The target is an aromatase/cyclase from Streptomycetaceae.

Target sequence: MQHKEHAITINAPVEKVWDVLVDVEGYARIFPQTHEVQITESSPTHQIVRIVAEVAGQKQSWVSRRDIDQDRRVIAYEQLEKAQLMSHMGGEWRVRELADGSTELVITHDFAPQEGLVGGLIGAKPGDEDLGEVLSRAVDQISHKDLAAVKAEAERLFAAAGSSKS

Starting minibinder sequence: ESMKEILKEIFKLAKKLADVDEDDPDLAQVAFLLLSDSVKAYEEGGNSSEESRKKLIKNRNKLRKVLEEAEEKKKQ

Modelled complex:
């Protein structure tokens, strides 16, 4: 089981960033790699969604449960139907107001690839370690892209709200 | 060349692609997704599926191409 944490500073109020995170219907628009979102349950406190991701013509999908803590501004997520080659994927989104009125956005990932699967297929124990290394790099890349996407959308919405007042 | 041998090469290529350029935002994800698709095809096809064999060859070719492009970009 690996744990990763990535953060970004967003030049928008915490409530704008939070609104972007909770609006899972918008994910296909704002995340470049999200091809489709299919919502099966949605309430103020939890969501169950199928995400179809596409990168360079390659598709993958999973089903996530998201538990929403509106007071702490935390979304805990866990894959219920795991992406291919995954034994576990979960984590949290967290937002926090900074002293200057900007927002710190954090995403965490707790993940593991399926153990023994690759070694059984190709007869090599190092294959499982190589899969874990590739997955670890992929998690870094998606984390940076997802953080940047939320930043761009929250700052866009914040700028638009100021313009409508002007 | 067996499907198992093709799959082993796919793993090697995917690992290289994931490591070749940390600043490229897509390479490790492409590597993982092509690995995932290849393992699925291998599991579904067994030794005799021509469809699965073609998928593995296609994925290996795509990994080779993307890796070559990434290595050339890194040299620039």
């Amino acid at each position: 089981m690996q744990h990763k944490e990535h953060a970004i500073t967003i030049n928008a109020p915490v409530e704008k960033v939070w609104d972007v995170l909770v609006d899972v219907e918008g994910y296909a628009r704002i995340f470049p790699q999200t091809h489709e979102v299919q919502i099966t349950e949605s309430s103020p406190t939890h969501q169950i969604v199928r995400i179809v991701a596409e990168v360079a013509g390659q598709k993958q999908s999973w089903v996530s449960r998201r538990d929403i803590d509106q007071d702490r501004r935390v979304i805990a997520y866990e894959q219920l139907e795991k992406a291919q080659l995954m034994s576990h994927m979960g984590g949290e989104w967290r937002v926090r107001e900074l002293a200057d009125g900007s927002t710190e956005l954090v995403i965490t990932h707790d993940f593991a690839p399926q153990e023994g699967l690759v070694g059984g297929l190709i007869g090599a124990k190092p294959g499982d370690e190589d899969l874990g290394e590739v997955l670890s790099r992929a998690v870094d890349q998606i984390s940076h892209k997802d953080l940047a996407a939320v930043k761009a959308e929250a700052e866009r919405l914040f700028a638009a709200a100021g313009s409508s007042k002007s | 060349e067996s499907m198992k041998e093709i799959l082993k090469e796919i793993f090697k290529l995917a690992k290289k692609l994931a490591d070749v350029d940390e600043d490229d935002p897509d390479l490790a994800q492409v590597a993982f997704l092509l690995l995932s698709d290849s393992v699925k095809a291998y599991e579904e096809g067994g030794n005799s599926s021509e469809e699965s064999r073609k998928k593995l060859i296609k994925n290996r070719n795509k990994l080779r191409k993307v890796l070559e492009e990434a290595e050339e970009k890194k040299k620039q």

All structures and binding effects described here come from computer prediction, not from measurement.

The first variant puts Ala18Trp in the binder's first helix and Pro25Ser in the loop that follows. Against the starting design, our baseline, computed binding goes down sharply. Ala18 originally rests on the target's Val134, and Pro25 on its Lys145. The variant cannot be placed reliably, so its contacts are unknown. Tryptophan may overfill a space suited to a methyl group, or losing proline may loosen the loop.

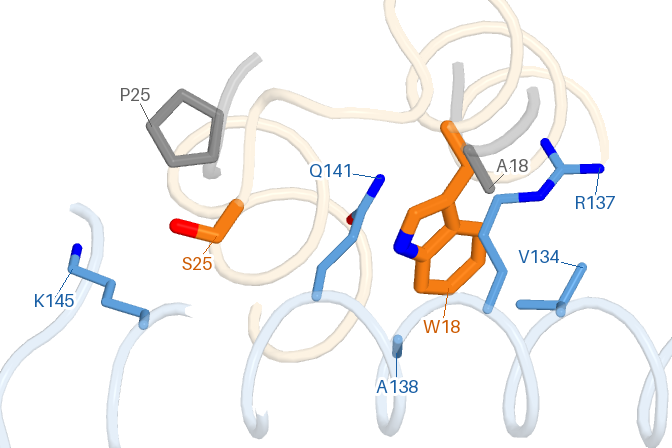
Ala18Trp and Pro25Ser near the target's Val134 and Lys145, with old side chains gray, new ones orange and target residues blue. Throughout, dashed lines are the polar contacts of just the one model drawn; a bond that most other predictions lack is treated as absent in the text.

Gln29Asp with Val39Ala, both in helix 2, is computed to be unfavorable. Gln29 lies against the target's Val55, Ala138, Gln141 and Ile142. Aspartate keeps a hydrogen bond to the target's Gln33 and gains a salt bridge to Lys145, but gives up that packing, while Ala39 still reaches the target's Leu85. The new charge pair may not repay the contact lost by shortening the side chain.

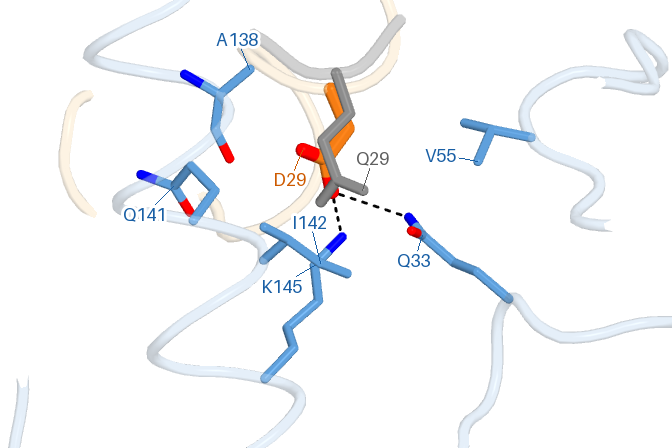
Gln29Asp among the target's Gln33, Val55, Ile142 and Lys145.

With Phe11Arg in helix 1 and Leu35Pro in helix 2, computed binding goes down steeply. Phe11 normally leans on the target's Val118, and Leu35 grazes its Leu131 and Val134. No dependable complex emerges. Either change could be responsible: arginine brings charge to a greasy surface, and proline interrupts a helix's backbone hydrogen bonds.

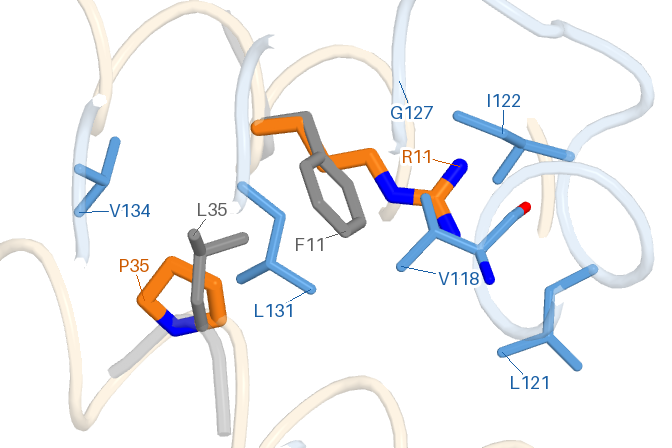
Phe11Arg and Leu35Pro laid onto the baseline's pose, near the target's Val118, Leu131 and Val134.

Next come Ala14Trp in helix 1 and Leu34His in helix 2, a pair computed to be strongly unfavorable. In the baseline, Ala14 just brushes the target's Val134 and Leu34 meets its Gln58. The variant's position is too uncertain to read contacts from. A light contact need not mean room for tryptophan, though the more polar histidine may also contribute.

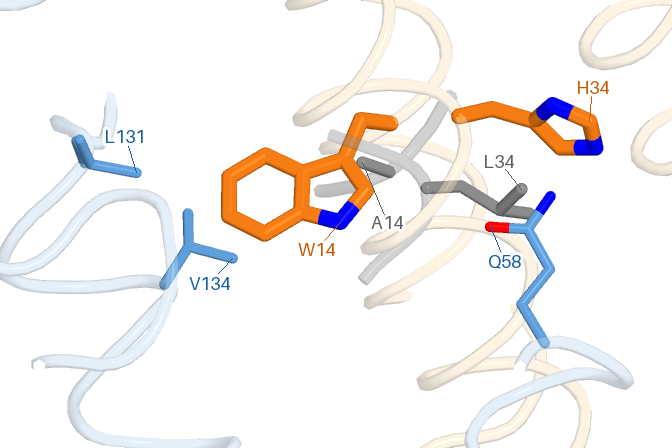
Ala14Trp and Leu34His with the target's Gln58, Leu131 and Val134.

Gln29Glu and Leu33Met change successive turns of helix 2, and computed binding goes up substantially. Glutamate forms a salt bridge with the target's Lys145, as aspartate did, but also keeps glutamine's packing against Val55 and Ile142 and its backbone hydrogen bond to Gln141. Its extra length plausibly allows both kinds of contact. Met33 retains the target's Val55 and Gln60 but leaves Gln58, which the binder's Asp37 now meets. We cannot divide the credit, and both substitutions enter the baseline.

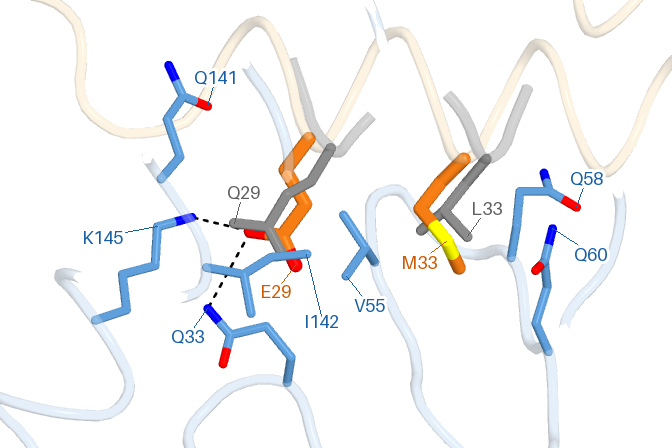
Gln29Glu and Leu33Met beside the target's Val55, Gln60, Ile142 and Lys145.

Combining Glu22Asp in the loop with Glu29Trp is computed to be very unfavorable. Trp29 still lies against the target's Gln33 and Val55, but the Lys145 salt bridge, the Ile142 contact and the backbone bond to Gln141 disappear. Asp22 loses glutamate's faint contact with the target's Arg137. The larger loss appears to be at 29, where a ring cannot replace the charge.

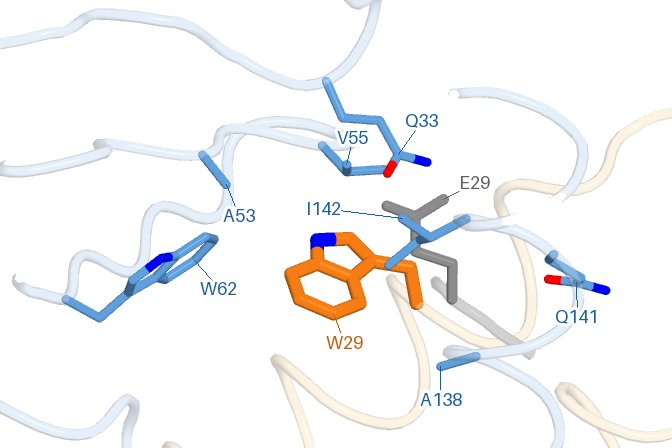
Glu29Trp near the target's Gln33, Val55, Ala138 and Gln141.

Computed binding goes far down with Phe11Ile and Phe32Arg. The baseline's Phe11 covers the target's Val118 and Ile122, while Phe32, in helix 2, sits among its Leu85, Leu131, Val134, Leu135 and Ala138. The prediction finds no trustworthy arrangement. Burying arginine in that nonpolar patch is the likelier cost, although isoleucine may also fit poorly.

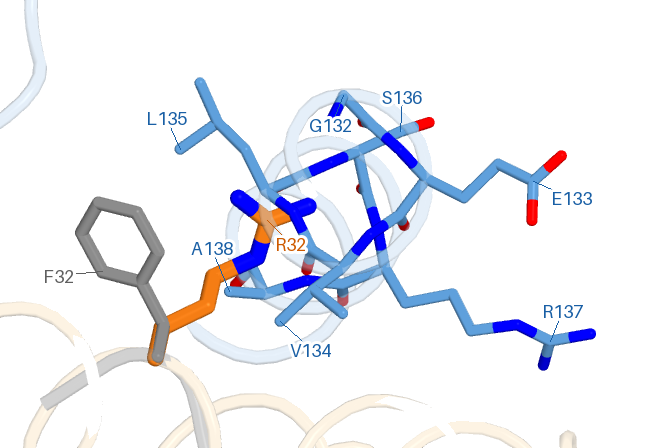
Phe32Arg laid onto the baseline's pose, by the target's Val134, Leu135 and Ala138.

The pair Glu29Tyr and Leu34Ser is computed to be markedly unfavorable. Tyrosine keeps the backbone bond to the target's Gln141 but, like tryptophan, loses Lys145 and Ile142. Ser34 trades leucine's packing against the target's Ala56 and Gln58 for hydrogen bonds to Gln58. These apparently fail to cover the losses, perhaps because exposed polar groups already bond well to water.

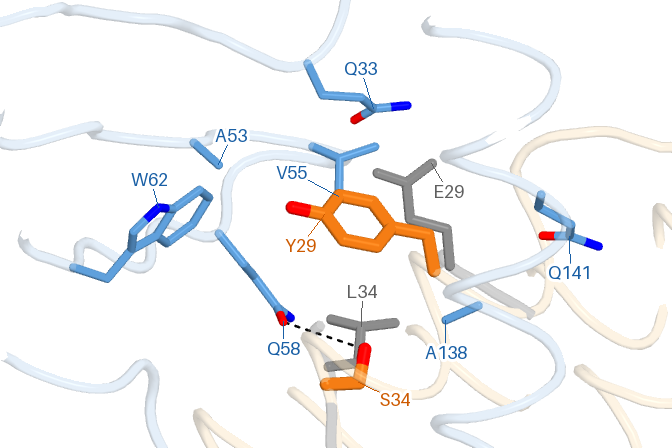
Glu29Tyr and Leu34Ser with the target's Gln33, Val55, Gln58 and Gln141.

Phe32Tyr and Ser36Leu enlarge neighbors on one face of helix 2; computed binding goes down heavily. Tyr32 keeps most of phenylalanine's partners but loses the target's Leu85. Leu36 stays against the target's Gln84 and Leu85, without serine's hydrogen bond to Gln60. Added bulk, or a hydroxyl among nonpolar groups, may disturb the fit, and the binder's Glu29 also slips off the target's Val55.

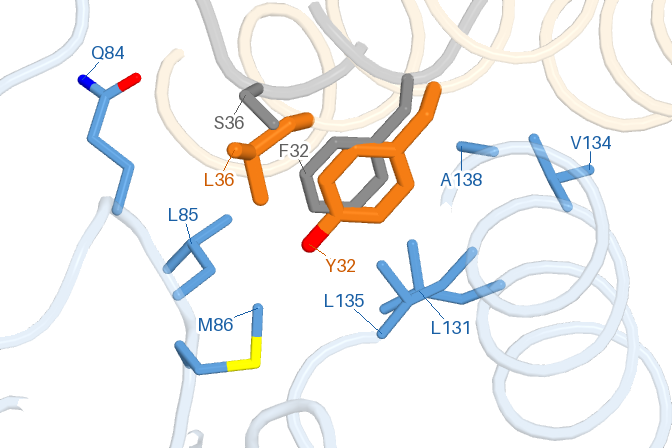
Phe32Tyr and Ser36Leu against the target's Gln84, Leu85, Leu131 and Leu135.

Lys4Val, early in helix 1, and Glu43Ile, late in helix 2, are together computed to be unfavorable. Val4 keeps lysine's contact with the target's Ile122. Ile43 exchanges a hydrogen bond to the target's Gln84 for packing against Leu117 and Leu121, while the binder's Phe32 loses the target's Leu85. Contact gained at the edge may come at the center's expense, and both new side chains are beta-branched, which helices tend to disfavor.

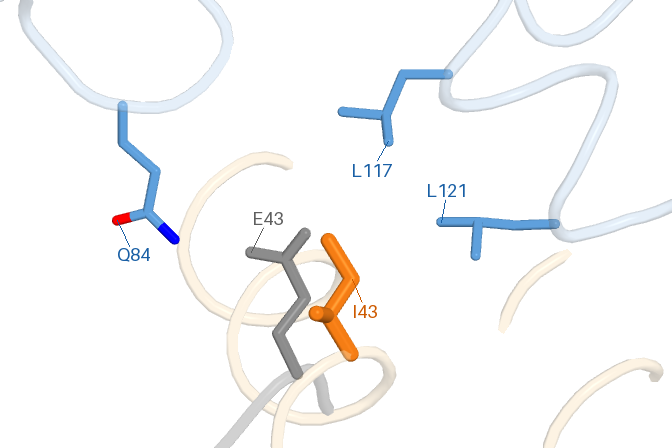
Glu43Ile near the target's Gln84, Leu117 and Leu121.

For Glu29Lys with Glu43Met, computed binding goes down by a wide margin. Lys29 still reaches the target's Val55 and Ile142, but a positive charge now replaces the partner of its Lys145, and the backbone bond to Gln141 goes. Met43 touches the target's Leu117 in place of bonding to Gln84. The charge reversal is the likelier cause, suggesting that length alone is insufficient at 29.

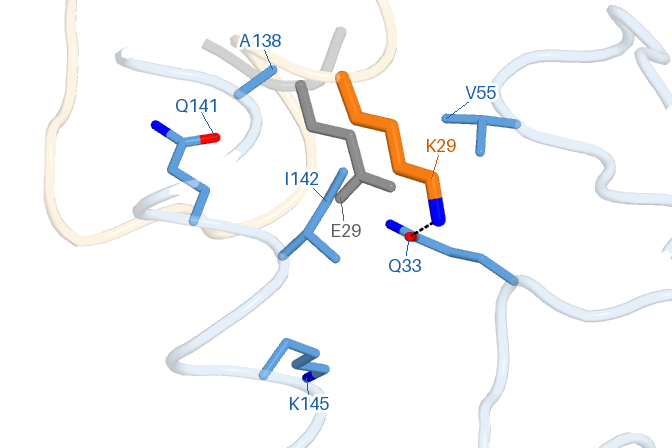
Glu29Lys among the target's Gln33, Val55, Ile142 and Lys145.

Asp19Ala at the end of helix 1, with Lys40Gln in helix 2, is computed to be favorable. Asp19 forms a salt bridge with the target's Arg137 but also sits near its negative Glu133. Alanine presumably relieves that repulsion, and the binder's Glu22 takes over the bridge. Gln40 settles against the target's Gln84, which lysine only skimmed. Either change may supply the gain, and both join the baseline.

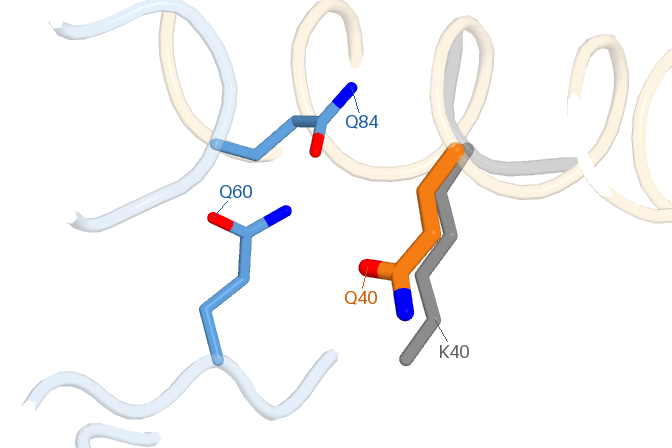
Lys40Gln beside the target's Gln60 and Gln84.

Pro25Gln and Asp26Tyr alter adjacent loop residues, and computed binding goes down. Pro25 has a backbone hydrogen bond to the target's Lys145, and Asp26 a salt bridge to it. Both vanish, leaving Gln25 in only glancing contact and Tyr26 with a backbone bond to the target's Gln141. The loop seems better served by a rigid residue next to an acid.

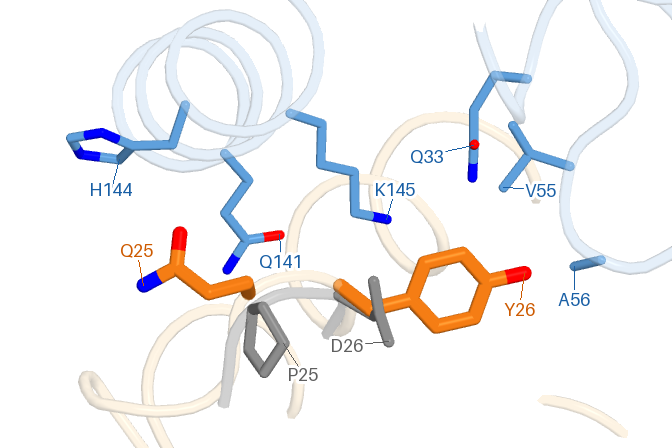
Pro25Gln and Asp26Tyr near the target's Gln141, His144 and Lys145.

When Phe32Met is paired with Ser36Ala, computed binding goes up. Met32 keeps only the target's Leu135 and Ala138 from phenylalanine's broader patch. Ala36 retains the target's Gln84 and Leu85 and adds Gln60, and the binder's Lys15 forms a salt bridge with the target's Asp130. Flexible methionine and small, helix-favoring alanine may let the helix seat more comfortably, so a wider spread of contacts is not always better. The pair is carried into the baseline.

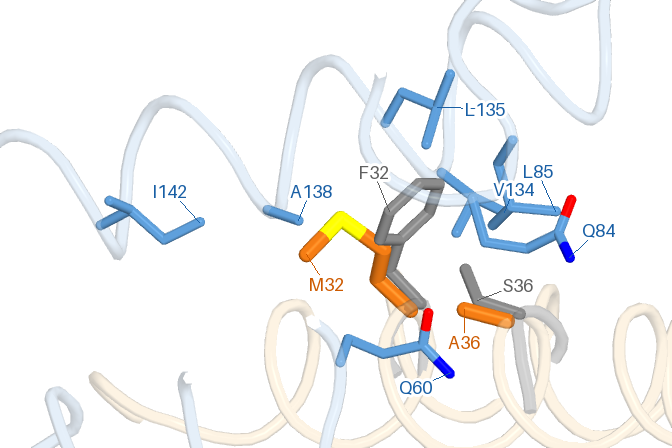
Phe32Met and Ser36Ala with the target's Gln60, Leu85, Leu135 and Ala138.

Tyr42Met in helix 2, alongside Asn59Leu in helix 3, is computed to be unfavorable. Tyrosine lies against the target's Leu121, which methionine scarcely reaches. Position 59 stays at the fringe of the target's Gln58 with either residue. Losing the ring's broad surface could explain the drop, though the binder's Pro25 also loses its backbone bond to the target's Lys145.

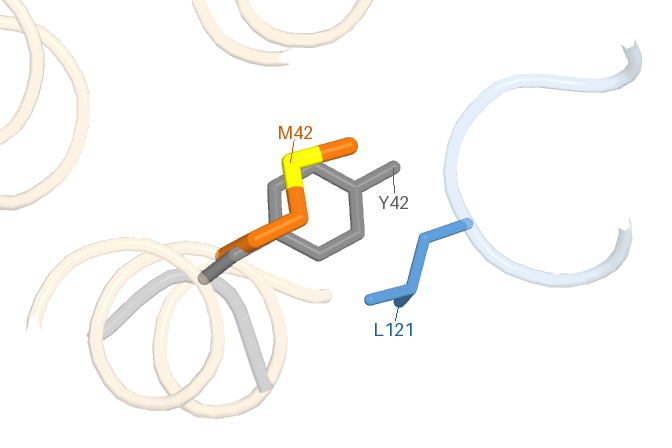
Tyr42Met next to the target's Leu121.

The combination of Leu34Lys and Ala36Phe is computed to be highly unfavorable. Lys34 abandons leucine's contact with the target's Ala56. Phe36 reaches further than alanine, to the target's Met86, Leu131 and Leu135, yet the binder's loop loses backbone bonds to Gln141 and Lys145. The ring may act as a wedge, which would fit the earlier result with leucine at 36.

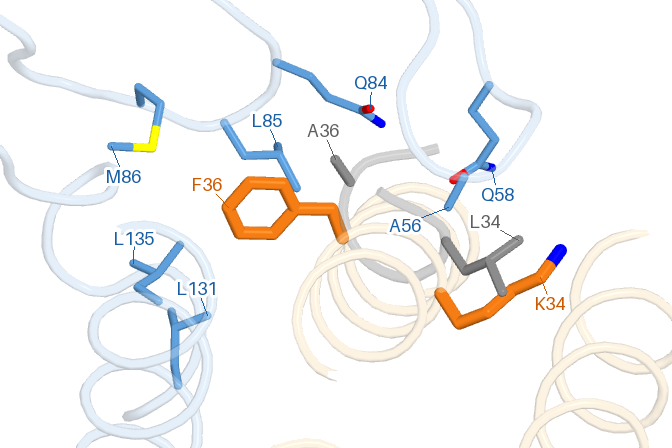
Leu34Lys and Ala36Phe near the target's Ala56, Leu85, Met86 and Leu135.

Computed binding goes down greatly with Phe11Asp and Glu22Lys. Phe11 spans the target's Val118, Ile122, Asp130 and Leu131, whereas aspartate keeps only Ile122 and brings negative charge toward Asp130. Lys22 cannot replace glutamate's salt bridge to the target's Arg137 and makes no lasting contact. Both substitutions appear to work against the local chemistry.

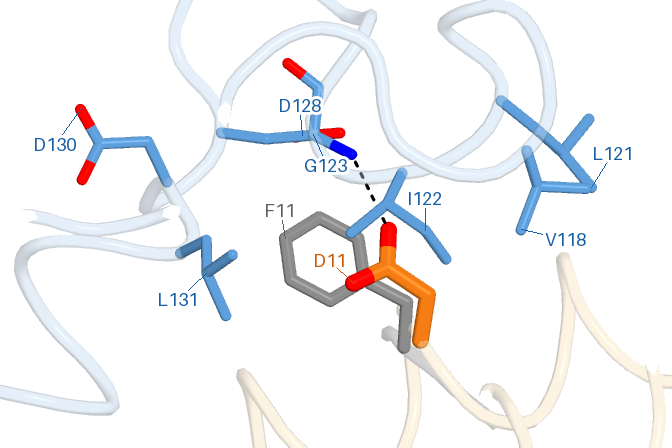
Phe11Asp by the target's Val118, Ile122, Asp130 and Leu131.

The conservative pair Glu22Asp and Tyr42Phe is computed to be unfavorable. Phe42 preserves the contact with the target's Leu121, but Asp22 loses the salt bridge to its Arg137, even as the nearby binder backbone bonds to that arginine. Aspartate is probably too short, although a role for tyrosine's hydroxyl cannot be excluded.

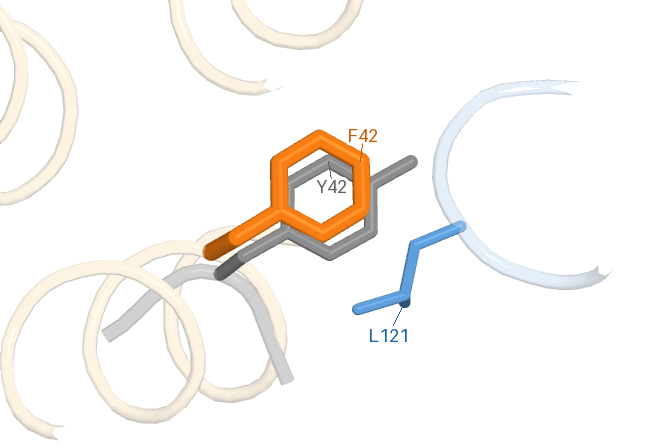
Tyr42Phe beside the target's Leu121.

The best design overall therefore carries Asp19Ala, Gln29Glu, Phe32Met, Leu33Met, Ser36Ala and Lys40Gln. Its computed binding is far above that of the start, and its interface is predicted with confidence.

Final sequence: ESMKEILKEIFKLAKKLAAVDEDDPDLAEVAMMLLADSVQAYEEGGNSSEESRKKLIKNRNKLRKVLEEAEEKKKQ

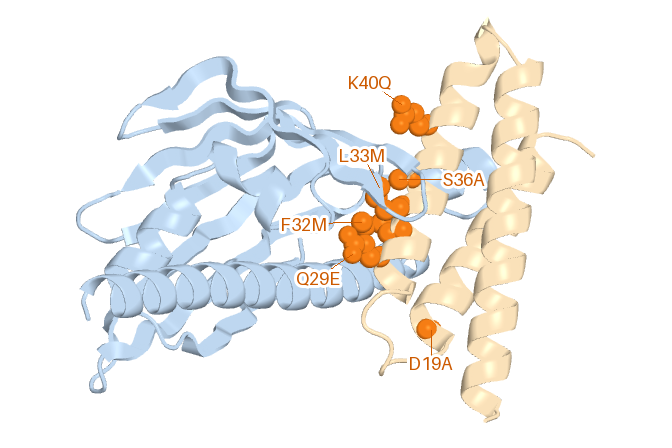
The final complex, with the target pale blue, the binder pale orange and side chains that differ from the start as orange spheres.

Since substitutions always come in pairs, preferences at single positions remain inferences. The predictions favor a binder whose second helix carries the center of the interface. Position 29 suits glutamate, long enough to lie against the target's Val55 and Ile142 while pairing with Lys145. Methionines at 32 and 33 meet the target's Leu135 and Val55 respectively, and a small residue at 36 fits against its Gln84 and Leu85. Leucine at 34 covers the target's Ala56, and glutamine at 40 bonds to its Gln60.

Around this center, the predictions favor aromatic rings at binder positions 11 and 42 for the target's nonpolar stretch from Val118 to Ile122, and alanines at 14, 18 and 19. In the loop, they favor Glu22 reaching the target's Arg137, and Pro25 and Asp26 engaging its Lys145, with backbone hydrogen bonds to Gln141 intact.

They disfavor bulk at 14, 18 and 36, charge at 11 and 32, proline within helix 2, and shortening or reversing the acids at 22 and 29. Aromatic rings at 29 and nonpolar replacements for Glu43 also accompany weaker computed binding, even where they make new contacts.